An aspartate on a helix of the target, a thioesterase from Alphaproteobacteria, stood out as a negative charge beside a patch of nonpolar helix and strand residues. Across this site lay an 81-residue minibinder. The structures and outcomes described here were computed from a model, and none was verified by measurement.

Target sequence: MDERRRFHIRFQATEEDIDELGHVNNAVWVTWIQDVSVAHWLTAARPRDADTYVAMVLRHEVDYRGNIRAGEETFAITWVEGKPRGARYARCVEFKDSNGQTLVAALSQWVLIEKATGKLVRVPAEVAAPFLYETRRKEENE

Starting binder: MKLSEEQKKELKQMMKVLLLLLKSYNADDDDVEEFKKIYEEFKKKDSKKEVIEFIKRMLKKVDNPEIVKVLQHILKIFEKN

The predicted pose of the binder on its target:
């Protein structure tokens, strides 16, 4: 992962993903946004935090700039944008073609929920740390 | 072994992520296809034994730390119950 704790994964479109216009259905892109976001959480979070917390999406804002056909690949990149505010945090996802051009870009708002209670919880600094560079330093200065 | 509805939903998410990771990191095609069948069957009838057996076999076989971490997450849900 790079300095911003980015996560990369590859998707390949299948015939099931394609709409009658010959491209990946816009709803499928939203599914892939969810998939890569959960994959980043599961692979980067501390095991104890993945056991204790679950993330739920509140909102996706999606820009569809290009597309792919069945059999073509896209390279997803995702990261947490900025520091959490209370229980909420922002996540960016970009899907690129093999030339590095962005096909789909998303900004999502997520909330952290404690599994045992089902309640929203303020994102603890140690939970955010694997996704951010130095969240503790900012808390000391504020 | 009895899973809550929340644990079933979480498990389905983890299995979907595992399938994506296996495809993305060029796991053996036979393993990917086997897991795809296990995932589809689990969505229908909560077939736990086949999932556990596959996870344990893959843990002996795979070195990729991201795949290992997701395999361990899945296994831990079954061990809690």
């Amino acid at each position: 992962m790079d300095e911003r704790r980015r996560f990369h994964i590859r998707f390949q479109a299948t015939e099931e993903d394609i709409d009658e216009l010959g491209h990946v259905n816009n709803a499928v892109w939203v599914t892939w946004i969810q998939d890569v976001s959960v994959a980043h959480w599961l692979t980067a979070a501390r095991p104890r935090d993945a056991d204790t917390y679950v993330a739920m999406v509140l909102r996706h804002e999606v820009d569809y700039r290009g597309n792919i056909r069945a059999g073509e690949e896209t390279f997803a990149i995702t990261w947490v944008e900025g520091k959490p505010r209370g229980a909420r945090y922002a996540r960016c996802v970009e899907f690129k073609d093999s030339n590095g051009q962005t096909l789909v870009a998303a900004l999502s708002q997520w909330v952290l929920i404690e599994k045992a209670t089902g309640k929203l919880v303020r994102v603890p600094a140690e939970v955010a740390a694997p996704f951010l560079y130095e969240t503790r330093r900012k808390e000391e200065n504020e | 072994m009895k899973l809550s509805e929340e644990q079933k939903k979480e498990l389905k998410q983890m299995m979907k992520v595992l399938l994506l990771l296996l495809k993305s990191y060029n796991a053996d095609d036979d393993d990917v296809e086997e897991f795809k069948k296990i995932y589809e069957e689990f969505k229908k009838k909560d077939s736990k034994k086949e999932v556990i057996e596959f996870i344990k076999r893959m843990l002996k076989k795979v070195d990729n730390p991201e795949i290992v971490k997701v395999l361990q997450h899945i296994l831990k849900i079954f061990e809690k119950n």

The aspartate was D35, and it paired with K16 on the binder's first helix. The same helix laid Q13, M14, V17, L20 and L21 over the target's I9, F11, V38, A39 and L42. From the fourth helix, E66, K69, H73 and K76 reached the target's F7 and the stretch from L42 to D51. Each trial made substitutions in the best binder so far, called the parent.

Trial 1 made K16E/L20A/L21M/S24G in the first helix, where K16 had paired with target D35, L20 had touched F11 and D35, L21 and S24 had met I9, and S24 had hydrogen-bonded to the R10 backbone. The model suggested that these substitutions left affinity far lower than before. M21 added target A39, but A20 lost F11, G24 made little contact, and E16 set a negative charge beside D35. Repulsion and thinner packing probably both contributed.

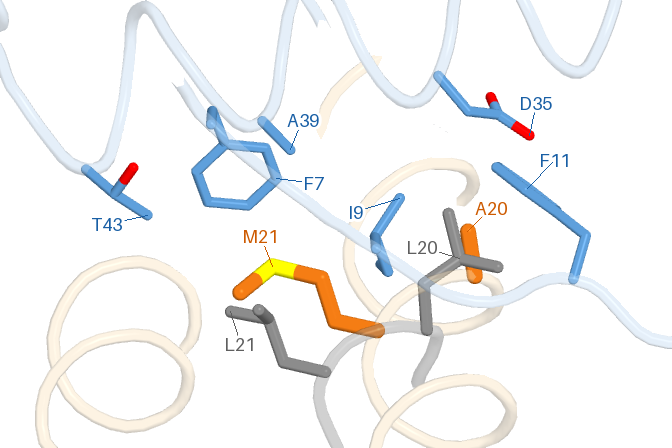
L21M and L20A near target I9, F11, D35 and A39, with old side chains gray, new ones orange and target residues blue. Dashes in these pictures mark polar contacts in a single prediction; the text counts only contacts that most of the models share.

Trial 2 tried L21K/K76Y, replacing the leucine on target I9 and the lysine salt-bridged to D51. With this pair, the binder's predicted hold loosened greatly. K21 only grazed target F7, I9 and T43, while Y76 lay against P47 and R48. Placing a charge in nonpolar surroundings while removing a salt bridge was the likely cost.

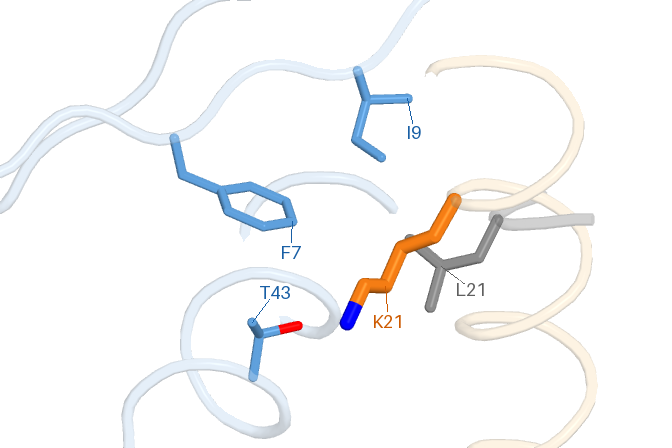
L21K beside target F7, I9 and T43.

Trial 3 scored L22M/A27V/V32I/K48Q, spread over the first three helices and a loop, at positions without lasting target contact. The predicted verdict was neutral. The new side chains did not engage the target either, which probably explained the similar result, and the parent was kept.

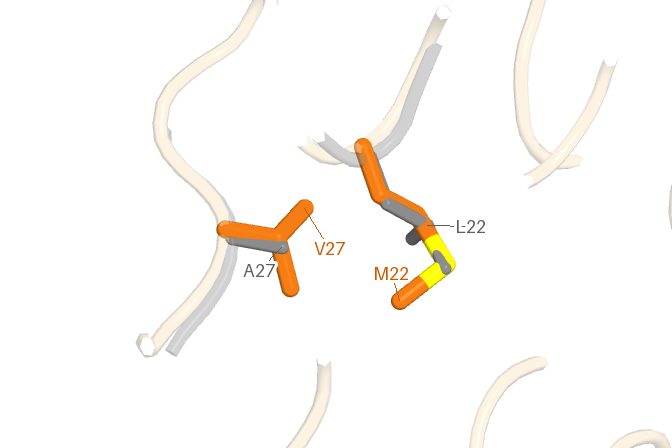
L22M and A27V, with no target residue near enough to draw.

Trial 4 introduced E10F/Q13I/K69H/V70A. Binder E10 had paired with target K115, Q13 had touched V38, and V70 had skimmed L42 and T43. Binder K69 had rested on T43 and P47 and bonded to the backbone of T43 and A45. Placed in the parent, the set shifted predicted binding unfavorably. F10 found target L42 and A50 but gave up the salt bridge, and the other three made little or no contact. The new packing apparently could not repay those losses.

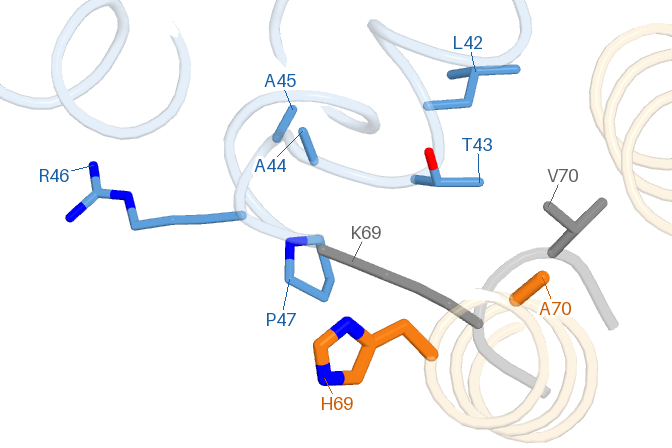
K69H and V70A near target L42, T43, A45 and P47.

Trial 5 made Q13L/L20W/L21Y/V70N, at positions that had covered target V38, F11, D35 and I9 and brushed L42 and T43. The model suggested much lower affinity and could not place the binder reliably. Two neighboring aromatics may have been too bulky, but there were no dependable contacts to confirm it.

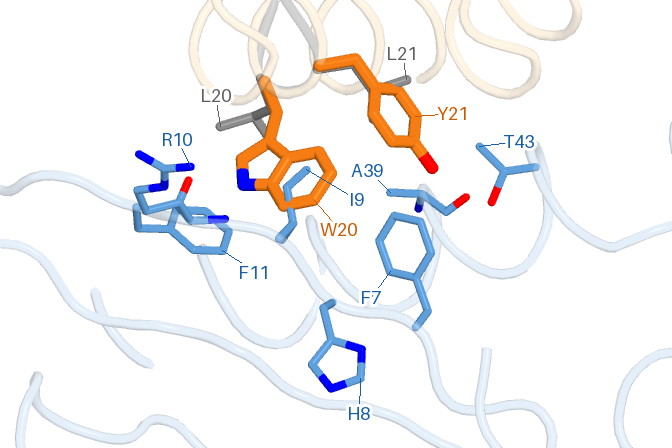
L20W and L21Y laid onto the parent's pose, near target F7, I9 and F11.

Trial 6 tried M1S/Y25H. Binder M1 had no lasting target contact, and Y25, in the first helix, had only brushed target H8. With these substitutions, the predicted hold tightened. Neither new residue touched the target steadily, so their contacts did not explain the gain. Both were carried forward in the new parent.

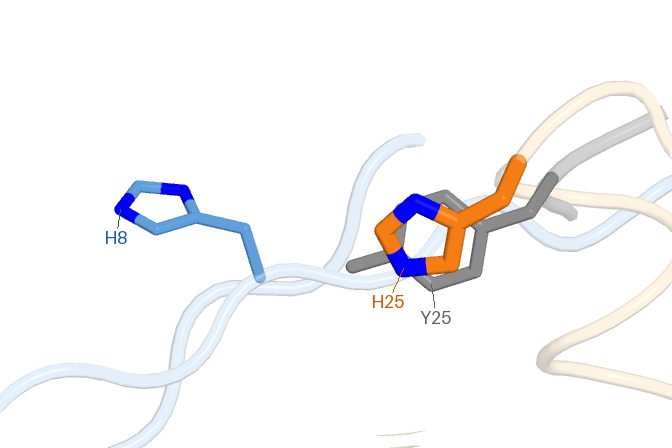
Y25H near target H8.

Trial 7 scored L20K/E66Q, changing the leucine on target F11 and D35 and the glutamate on F7 and T43. The computed verdict was a large loss. Q66 kept both neighbors, whereas K20 kept F11 and formed no salt bridge with D35. Lysine may have suited this partly nonpolar spot poorly, although removing the charge from binder position 66 could also have mattered.

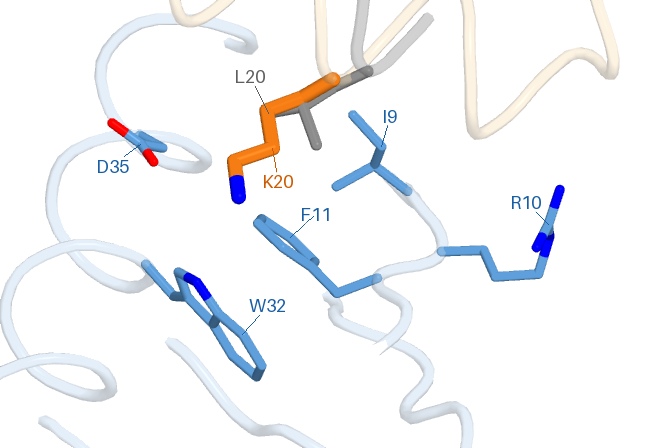
L20K near target I9, F11 and D35.

Trial 8 introduced K16R/S24I/E66R/K76R. The lysines had paired with target D35 and D51, S24 had bonded to the R10 backbone, and E66 had touched F7 and T43. In the parent, this set shifted predicted binding sharply for the worse, and no trustworthy arrangement of the complex emerged. Arginine preserves lysine's charge but changes its shape, and isoleucine lacks serine's hydroxyl, yet the cause remained open.

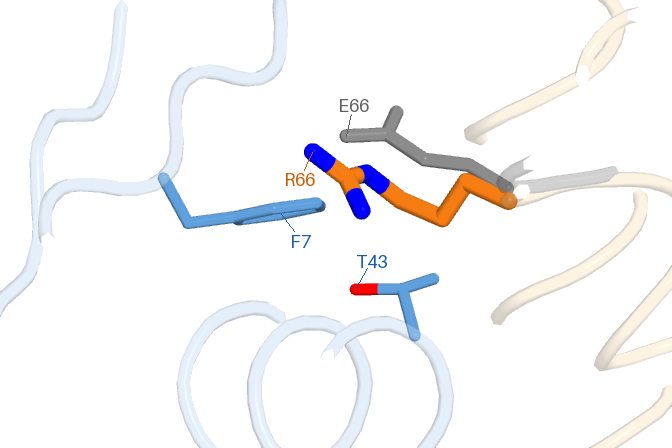
E66R laid onto the parent's pose, beside target F7 and T43.

Trial 9 made L20I/N26D. Binder L20 had touched target F11 and D35, and N26, in the loop after the first helix, had hydrogen-bonded to R10. The model suggested that affinity stayed about where it was. I20 added target I9 and D26 formed a salt bridge with R10, a reminder that extra contacts need not improve a design. Both replacements seemed tolerated, but the parent stayed.

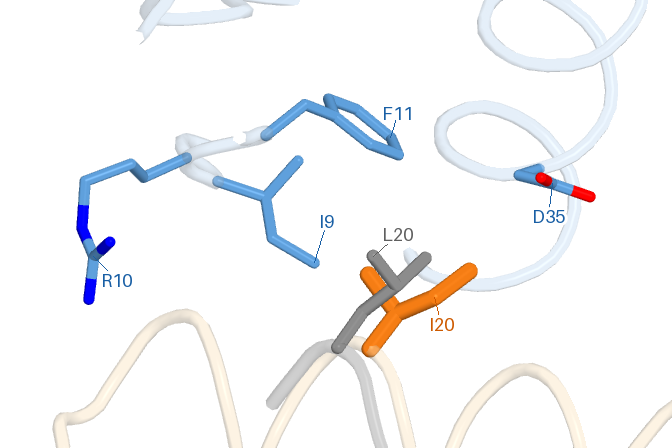
L20I among target I9, R10, F11 and D35.

Trial 10 tried K16Q/L21F/N26I/K80R. Binder K16 had paired with target D35, L21 had touched F7 and I9, N26 had bonded to R10, and K80 had grazed D51. With these four, the modelled hold loosened greatly. F21 added target A39, but the salt bridge and hydrogen bond vanished, R80 made no steady contact, and binder V17 left target L42. Lost polar pairing and crowding by the ring were both plausible causes.

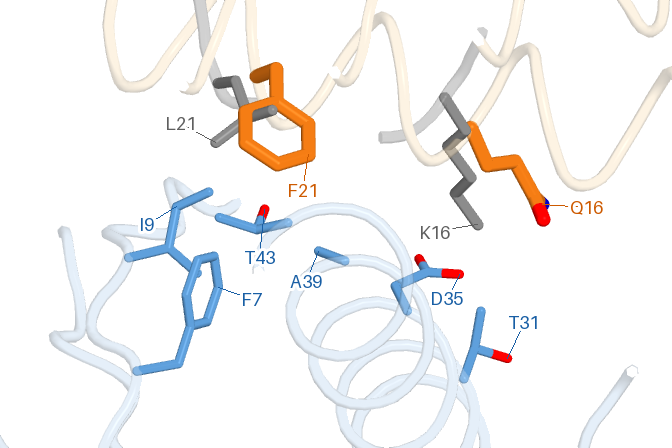
L21F and K16Q near target F7, I9, D35 and A39.

Trial 11 scored V17I/L20I/D46P/K69M. Binder V17 had sat on target V38, A39 and L42, and L20 on F11 and D35. Binder K69 had bonded to the backbone of T43 and A45, while loop residue D46 had no steady partner. The predicted verdict was a gain. I17 added target D35, I20 added I9, and M69 traded the hydrogen bonds for packing against T43 and P47, while P46 stayed out of contact. Fuller nonpolar packing probably helped, though no single substitution could be credited. All four passed into the new parent.

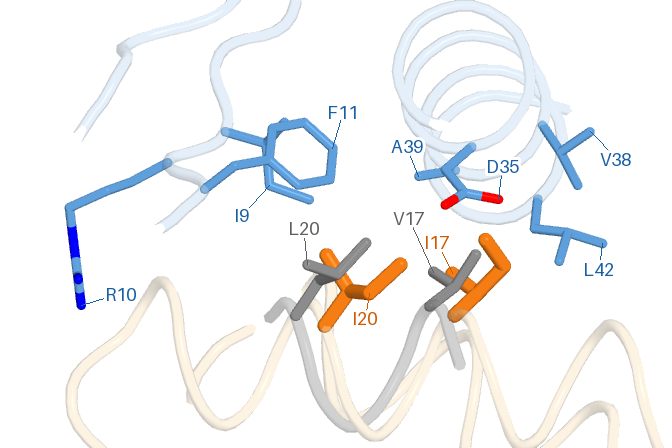
V17I and L20I against target I9, F11, D35, V38, A39 and L42.

Trial 12 introduced M69W/H73D in the fourth helix, where M69 had covered target T43 and P47, and H73 had touched L42 and bonded to its backbone. Placed in the parent, the pair shifted predicted binding very unfavorably. W69 lost target P47, and D73 scarcely reached L42. Aspartate was probably too short to do the histidine's job, and the rigid tryptophan may have fitted less well than methionine.

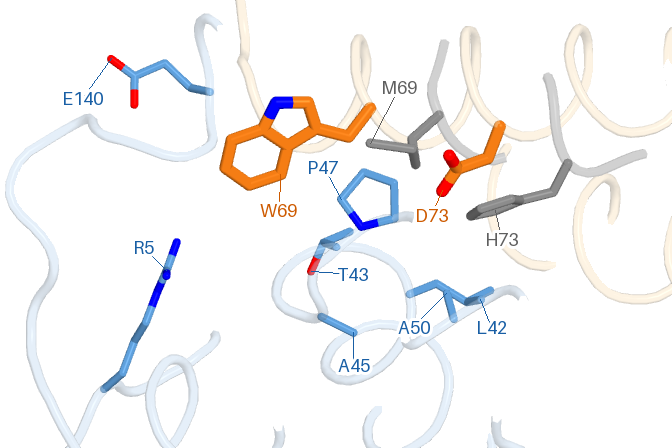
M69W and H73D near target L42, T43 and P47.

Trial 13 made E10D/L21W/E66Q/K76W. Binder E10 and K76 had paired with target K115 and D51, L21 had touched I9, and E66 had met F7 and T43. The model suggested far lower affinity. D10 kept its salt bridge, but W76 could form none and Q66 lost target F7. W21 reached F7 and I9 while binder I17 came away from target V38 and L42, suggesting that the large ring disturbed the seating of the first helix.

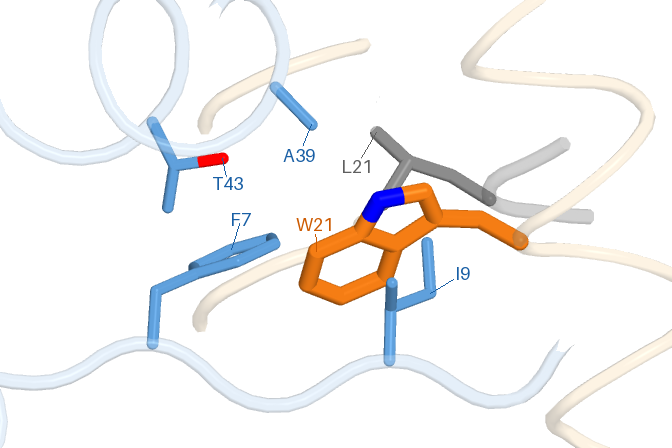
L21W near target F7, I9, A39 and T43.

Trial 14 tried L21Y/N26Q, altering the leucine on target I9 and the asparagine bonded to R10. With these two, the predicted hold slackened greatly. Y21 still touched I9, but Q26 hardly met R10, and the binder shifted, with I17 leaving target V38 and I20 leaving I9. Excess bulk at binder position 21 was again a reasonable inference, though the lost hydrogen bond may have contributed.

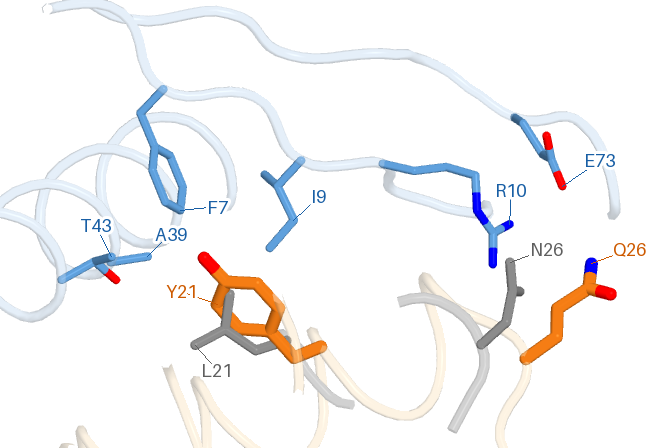
L21Y and N26Q near target F7, I9 and R10.

Trial 15 scored E10N/S24Q. Binder E10 had paired with target K115, and S24 had nestled against R10, hydrogen-bonding to its backbone. The computed verdict was a heavy loss. Q24 bonded to the backbone of target H8 and R10, but N10 had no partner, binder N26 lost R10, and I17 lost D35 and L42. The missing salt bridge, a longer side chain displacing the helix, or both could have been responsible.

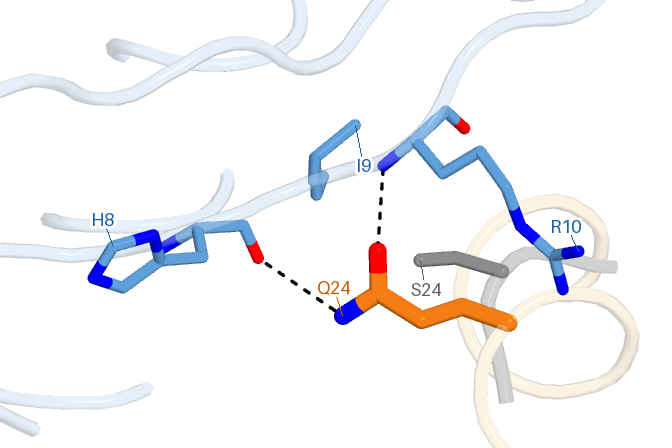
S24Q beside target H8, I9 and R10.

Trial 16 introduced K16G/I17Y, replacing the lysine paired with target D35 and the isoleucine on D35, V38, A39 and L42. In the parent, these shifted predicted binding strongly for the worse. The binder adopted a different pose, with Y17 on target F7, A39 and T43 and G16 skimming L42. Tyrosine probably did not fit the old position, and glycine both removed a salt bridge and may have weakened the helix.

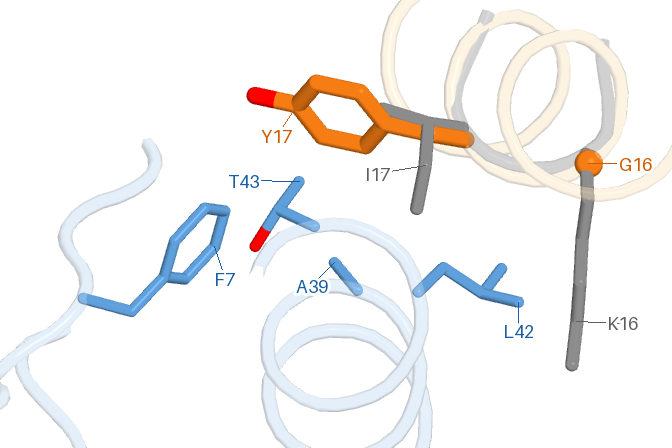
I17Y and K16G, with the parent laid onto the new pose, near target F7, A39, L42 and T43.

Trial 17 made K16L/I20L/K23N/H73E. Binder K16 had paired with target D35, I20 had covered I9, F11 and D35, the K23 backbone had bonded to R10, and H73 had held L42. The model suggested much lower affinity and gave no reliable placement. Leucine had served at binder position 20 in earlier parents, so suspicion fell more on the loss of K16 and H73, though contacts could not settle it.

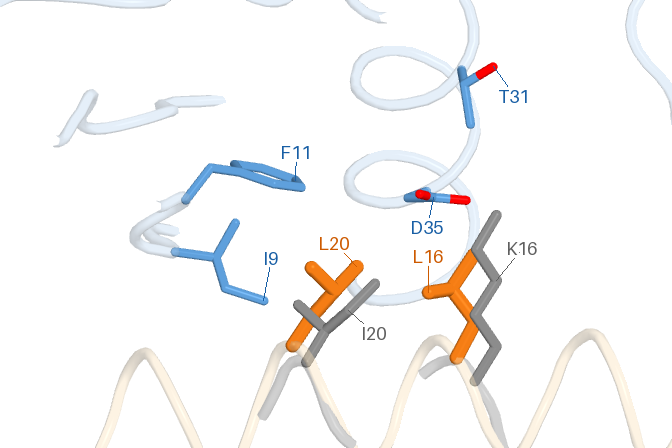
I20L and K16L near target I9, F11, T31 and D35.

The best design overall came from trial 11. It carried M1S/V17I/L20I/Y25H/D46P/K69M, had a confidently modelled interface, and was predicted to bind better than the start.

Final binder: SKLSEEQKKELKQMMKILLILLKSHNADDDDVEEFKKIYEEFKKKPSKKEVIEFIKRMLKKVDNPEIVMVLQHILKIFEKN

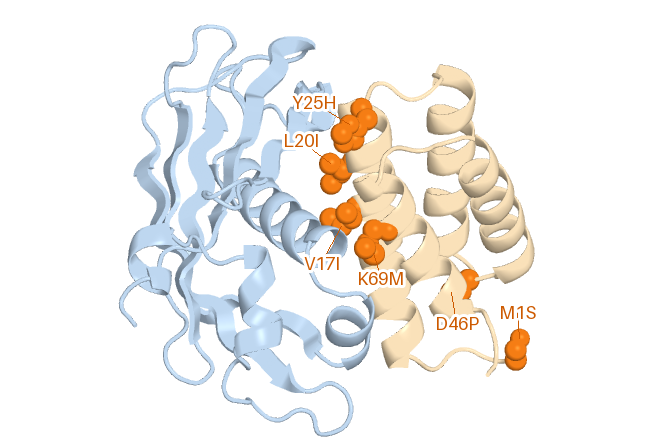
The whole final complex, with the target pale blue, the binder pale orange and side chains that differ from the start as orange spheres.

Against this target, the predictions favored a first helix with medium-sized aliphatic side chains at its center: isoleucine at 17 over target V38, A39 and L42, isoleucine or leucine at 20 over F11 and D35, and leucine at 21 on I9. Around these, they favored binder K16 opposite target D35, E10 opposite K115, a small serine at 24 against the R10 backbone, and asparagine or aspartate at 26 to meet R10. On the fourth helix, the preferred design set E66 on target F7 and T43, M69 on T43 and P47, H73 on L42, and K76 opposite D51.

Because substitutions always came in groups, the warnings for individual positions remained inferences. The predictions disfavored designs with aromatics at binder positions 17, 20, 21 or 69, lysine at 20 or 21, or an acid at 73. Every variant that replaced the binder's E10, K16, L21, S24, E66 or K76 also fared worse. What the predictions favored was modestly fuller nonpolar packing, with the surrounding salt bridges left intact.